# Nanobody substitutions against glutathione S-transferase

The target is glutathione S-transferase from the Terrabacteria group.

Target sequence: MNTDPIYHITTRSDWRKARSSMLYHPSSLESEGFIHCSALNQVCSSARRHFYGQTGLVLLEIDPTVSGMKVQWENTTGGEELFPHLYGPLPVRAVLRVYDFPPNPDGNFSLPAGLPARGD

Starting nanobody, numbered sequentially along the chain: QVQLVESGGGLVQAGGSLRLSCAASESISNFVLAGWFRQAPGPEREFVATIDFEDGSTYYRNSVKGRFTISRDNAKNTVYLQMNNMKPEDTAVYYCAALKLISGPVEEYEYYWGQGTQVTVSS

Modelled complex:
């Protein structure tokens, strides 16, 4: 069982709303049936692909081992790379840390300070 | 370690009122959020009401809007839930919860729960 944290990119405003009810329920649960997450090494490429240049973002670091979490590693885009998908709303207690996640000046993203830089 | 102690639960007739209190062992100005959750027989605690200490916003479960009011008293380190026009479906163990922010640029949270107080609404 993979117990490494998984990550999710969202807006600070959506996170503040989730914090108020202690449950994060994004629109992707209704439209796609799951929440899009990433392994640490997938965060920046996912951010470039889906959030290029966008400000006001946060990166949620999530403990996938919290009871009730239904995480499936799958590919739904036709490639071979697997991504963690969370089937069901995310309880706020599963969120370990919240990082400000601004774009670099060129619109791409770098991992926030405080996360491993792959140099374990 | 923050401790939260609920009080004010008990038996009430439908249509009646109760006021729950949640006393914290440290200043509640240190929290970013506090609130009330409840658990009827069954596995899940459900959201009832929260107050965001950063902007003063309050949030309510739809089924309690207009009947319940969350508030705080910083001098007494206490969060309150005023429950009016109570219904049998409000019967549950009510838990106080609080969220404390530990560090600034990286938001690391500590989550605290009380032990719960029983509220029973008779028909």
């Amino acid at each position: 069982m993979n117990t490494d944290p998984i990550y999710h990119i969202t807006t600070r405003s959506d996170w503040r709303k989730a914090r108020s009810s202690m449950l994060y329920h994004p629109s992707s649960l209704e439209s796609e049936g799951f929440i899009h997450c990433s392994a640490l090494n997938q965060v920046c490429s996912s951010a470039r692909r889906h959030f290029y240049g966008q400000t006001g973002l946060v990166l949620l670091e999530i403990d996938p081992t919290v009871s009730g979490m239904k995480v499936q590693w799958e590919n739904t885009t036709g490639g071979e790379e697997l991504f963690p998908h969370l089937y069901g709303p995310l309880p706020v207690r599963a969120v370990l840390r919240v990082y400000d996640f601004p774009p670099n000046p060129d619109g791409n993203f770098s991992l926030p300070a405080g996360l491993p830089a792959r140099g374990d | 370690q923050v401790q939260l102690v609920e009080s004010g639960g008990g038996l009430v007739q439908a249509g009646g009122s109760l006021r729950l209190s949640c006393a914290a062992s440290e200043s509640i100005s240190n929290f970013v959020l506090a609130g009330w959750f409840r658990q009827a027989p069954g596995p899940e605690r459900e959201f009832v009401a929260t107050i965001d200490f950063e902007d003063g916003s309050t949030y309510y479960r739809n089924s309690v809007k207009g009947r319940f009011t969350i508030s705080r008293d910083n001098a007494k380190n206490t969060v309150y839930l005023q429950m009016n026009n109570m219904k049998p479906e409000d019967t549950a163990v009510y838990y106080c919860a609080a969220l404390k922010l530990i560090s600034g640029p990286v938001e690391e949270y500590e989550y605290y729960w009380g032990q719960g107080t029983q509220v029973t609404v008779s028909s």

All structures and binding outcomes here come from computation, not from experimental measurement.

## Round 1

This round tests E54→F and Y59→W in CDR2. The predicted call is reduced binding relative to the starting design, which remains the reference. Originally, E54 forms salt bridges with target R16 and R19, and Y59 rests against target S20. The variant has no reliable docked position. Phenylalanine cannot replace the charge pairing, a plausible cause, although the bulkier tryptophan may contribute.

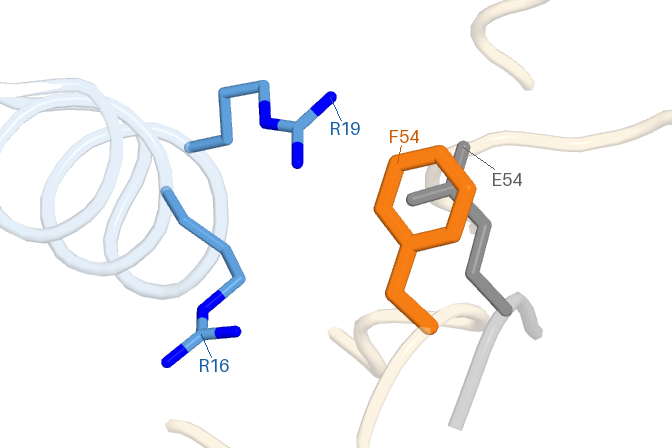
E54→F beside target R16 and R19, with the old side chain gray, the new one orange and target residues blue. Dashes in these pictures mark polar contacts in a single prediction; the discussion ignores those that don't recur across predictions.

## Round 2

Under L33→V and A34→M in CDR1, the interface is predicted to become much stronger. V33 keeps leucine's contacts with target S20 and M22, while M34 grazes M22, where alanine had no steady contact. Binder T50 shifts its packing from S20 to M22, and D52 gains packing on S20 but loses its salt bridge to target R19. The pair may improve the nonpolar fit around M22, though neither substitution can be credited alone. Both enter the reference.

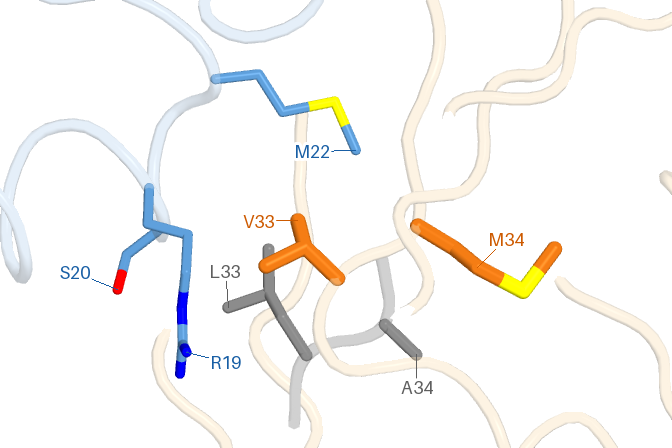
L33→V and A34→M with target R19, S20 and M22.

## Round 3

With V32→N in CDR1 and Y111→F in CDR3, the modelled association seems to improve. N32 touches target R19 more lightly than valine does. F111 retains tyrosine's packing on target M22 and R93, suggesting that the ring suffices without its hydroxyl. Elsewhere, binder V33 gains contact with R19 and E107 gains a hydrogen bond to target W15, which may explain the benefit. Both substitutions are carried forward.

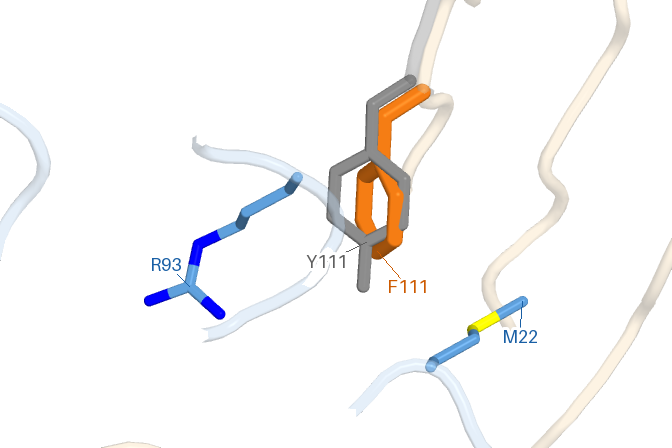
Y111→F with target M22 and R93.

## Round 4

For N32→R in CDR1 and S57→N in CDR2, the predicted call is sharply reduced binding. R32 lies against target R19, bringing two positive charges together, and N57 loses serine's faint contact with target S20. Binder D52 switches its salt bridge from target R16 to R19, and E107 loses its bridge to target R12. Repulsion may be disturbing the charge network. The reference is unchanged.

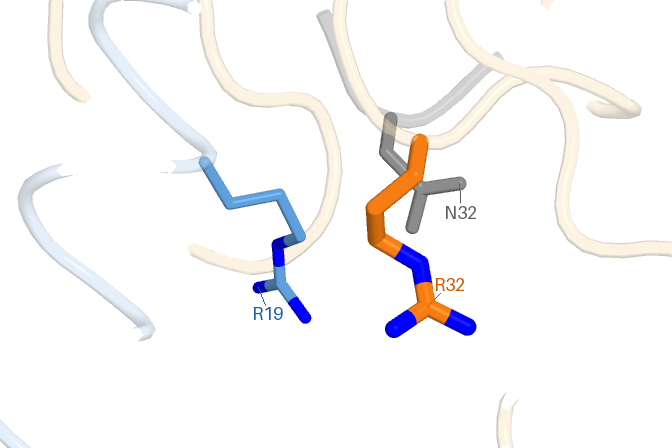
N32→R with target R19.

## Round 5

Under D52→L in CDR2 and F111→W in CDR3, the interface is expected to become much weaker. In the reference, D52 pairs with target R16 and hydrogen-bonds to S20, while F111 lies against target M22 and R93. Leucine can make neither polar interaction, and tryptophan may crowd its site, but the model yields no dependable complex to inspect. Neither is kept.

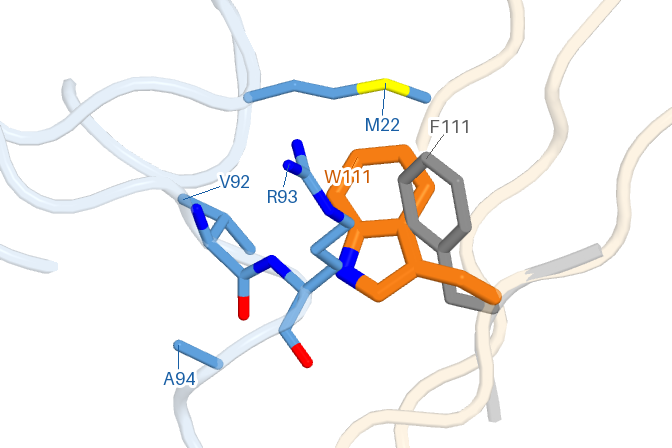
F111→W, overlaid on the earlier design's pose, with target M22, V92, R93 and A94.

## Round 6

With L99→M and V106→L in CDR3, the predicted association deteriorates markedly. M99 keeps leucine's contact with target R19 but loses target V92, while L106 meets target R97 and Y99 as valine does. The V33 and E107 contacts gained in round 3 disappear, although E107 gains a bridge to R19 and F111 reaches V92. These mixed changes do not readily explain so large a drop. The reference stands.

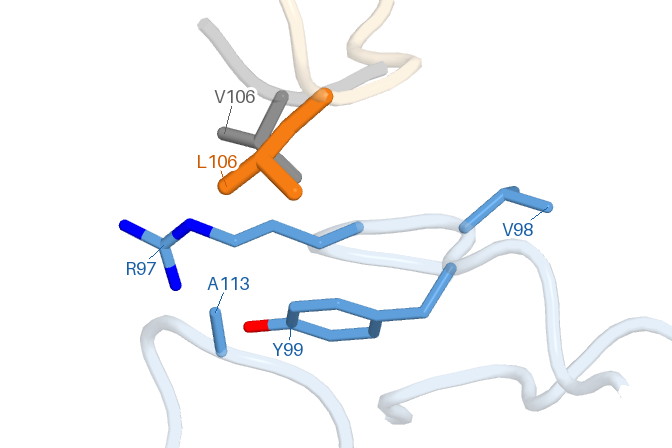
V106→L with target R97, V98, Y99 and A113.

## Round 7

The substitutions here are D55→K in CDR2 and E108→D in CDR3. The predicted call is greatly reduced binding. In the reference, D55 and E108 form salt bridges with target R16 and R97, respectively. Lysine reverses one charge, and aspartate shortens the reach of the other. Either could explain why the variant cannot be placed reliably, and both are discarded.

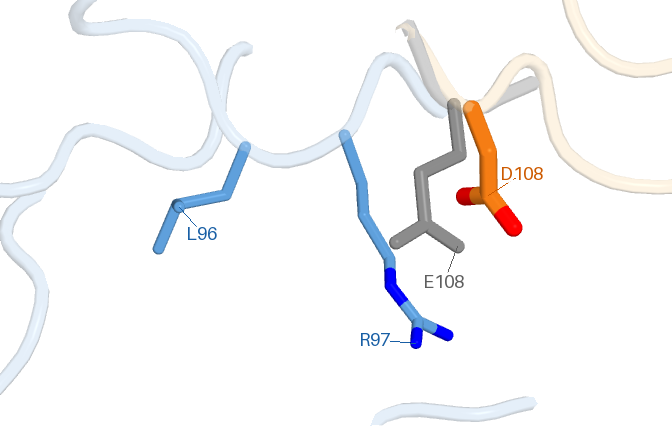
E108→D with target L96 and R97.

## Round 8

Under D52→Y and F111→E, the interface is predicted to become far weaker. Tyrosine removes the charge that pairs with target R16, and glutamate replaces the ring lying against target M22 and R93. No trustworthy binding geometry emerges, so any pairing of E111 with R93 remains speculative. The same two positions change in round 5, leaving their effects unresolved. The reference is retained.

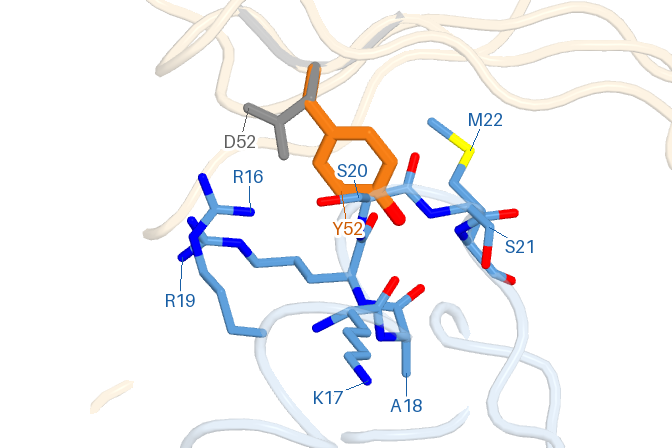
D52→Y, overlaid on the earlier design's pose, with target residues R16 through M22.

## Round 9

With Y59→F and L99→Y, the computed association seems to deteriorate sharply. F59 preserves the packing on target S20 and S21. Binder Y99 keeps contact with target R19, hydrogen-bonds to its backbone and reaches M22, but loses V92. Among other rearrangements, binder E54 loses its salt bridge to R19 while E107 gains one. Both replacements of L99 give up V92, suggesting that leucine's shape suits this site. Neither substitution is adopted.

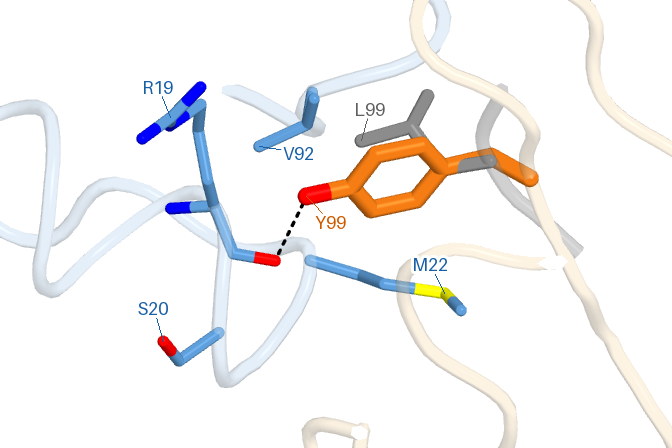
L99→Y with target R19, S20, M22 and V92.

## Round 10

For T50→K and D52→S in CDR2, the predicted call is strongly reduced binding. In the reference, T50 hydrogen-bonds to the backbone of target S20 and fits against S21 and M22. Lysine is long and positive for that site, while serine cannot reproduce the D52 salt bridge to target R16. As with the other D52 replacements, docking is uncertain, which points to a need for its charge without isolating it. Both are dropped.

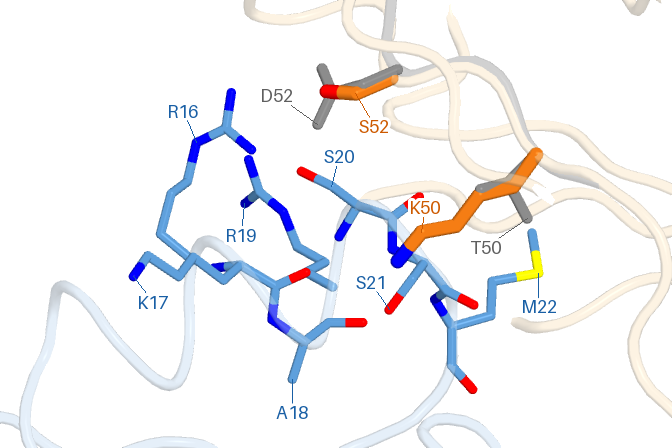
T50→K and D52→S, overlaid on the earlier design's pose, with target residues R16 through M22.

## Round 11

Under Y59→F and E107→R, the interface is expected to become much weaker. E107, in CDR3, normally pairs with target R12, hydrogen-bonds to W15 and makes a backbone hydrogen bond with V98. Arginine would instead face R12 with a like charge, and the variant has no reliable placement. Because F59 keeps its S20 and S21 contacts in round 9, the reversal is the likelier cause. The reference holds.

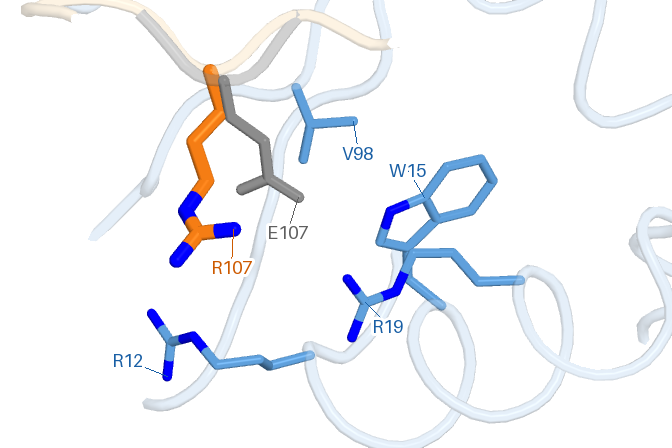
E107→R with target R12, W15, R19 and V98.

## Round 12

With Y59→R and A98→H, the modelled association seems to deteriorate. R59 keeps contact with target S21 but loses S20, while H98 in CDR3 only brushes target M22, as alanine does. A flexible, charged chain probably covers the two serines less well than a ring, though histidine may also carry a cost. Neither is carried forward.

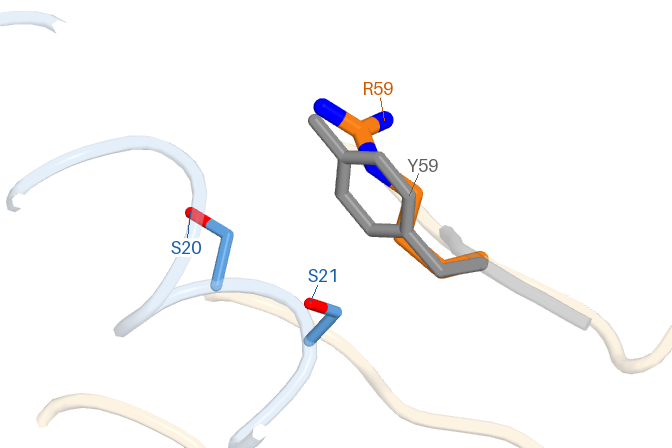
Y59→R with target S20 and S21.

## Round 13

This round tests G35→V in CDR1 and S57→T in CDR2. The predicted call is greatly reduced binding. G35 and S57 make only glancing contacts, with target M22 and S20 respectively, yet the variant yields no dependable complex. Both substitutions add branched bulk, and valine may intrude on the space that glycine leaves for M22. The reference is unchanged.

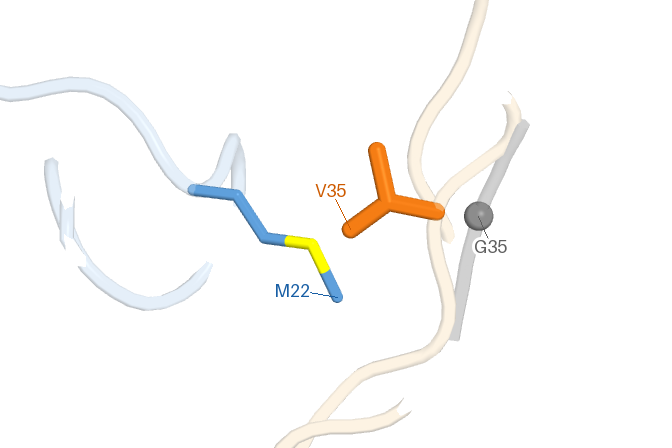
G35→V, overlaid on the earlier design's pose, with target M22.

## Round 14

Under E108→R and F111→Y, the interface is predicted to become far weaker. R108 still lies against target R97, but the salt bridge is gone. Y111 keeps target R93, trades M22 for V92 and hydrogen-bonds to the V92 backbone, while binder L99 loses its V92 contact. Since the reference after round 2 tolerates tyrosine here, the charge reversal is the more probable cause. Both are discarded.

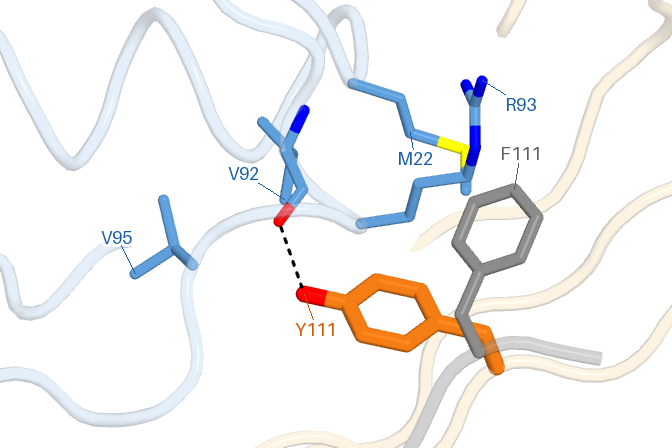
F111→Y with target M22, V92, R93 and V95.

## Round 15

With F31→L in CDR1 and G104→T in CDR3, the predicted association improves. Neither position contacts the target steadily before or after, and binder V33 loses its contact with target R19. The contacts do not explain the gain, which might reflect loop conformation. Both substitutions enter the reference.

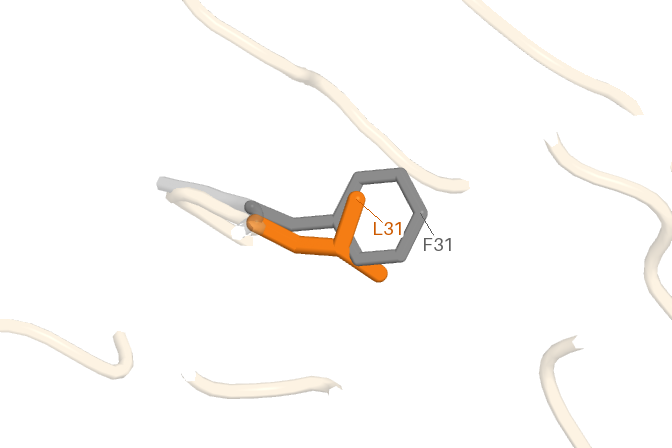
F31→L, with no target residue close enough to be drawn.

## What the predictions favor

The best design carries F31→L, V32→N, L33→V, A34→M, G104→T and Y111→F. It has a confidently modelled interface and much better predicted binding than the start.

Final sequence: QVQLVESGGGLVQAGGSLRLSCAASESISNLNVMGWFRQAPGPEREFVATIDFEDGSTYYRNSVKGRFTISRDNAKNTVYLQMNNMKPEDTAVYYCAALKLISTPVEEYEFYWGQGTQVTVSS

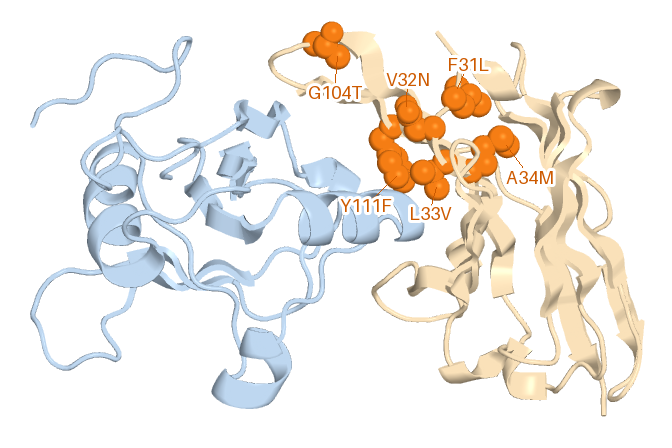
The final complex, with the target pale blue, the binder pale orange and side chains that differ from the start as orange spheres.

Because every round changes two residues, individual preferences remain inferences. The predictions favor acidic side chains facing the target's arginines: binder D52, E54 and D55 at R16, E54 also at R19, E107 at R12, and E108 at R97.

They also favor a close, largely nonpolar fit around target M22, supplied by binder V33, F37, T50, A97 and F111, with M34 nearby and room left by G35. Binder L99 spans target R19 and V92, and V106 lies against target R97 and Y99. Aromatic rings suit binder position 59, over target S20 and S21, and position 109, against target W15 and R19.

The predictions argue against removing the interface's acidic groups, introducing positive charge near the target's arginines, or adding bulk at binder positions 35, 99 and 111. An extra hydrogen bond is no assurance of better predicted binding when existing packing and charge pairs are lost.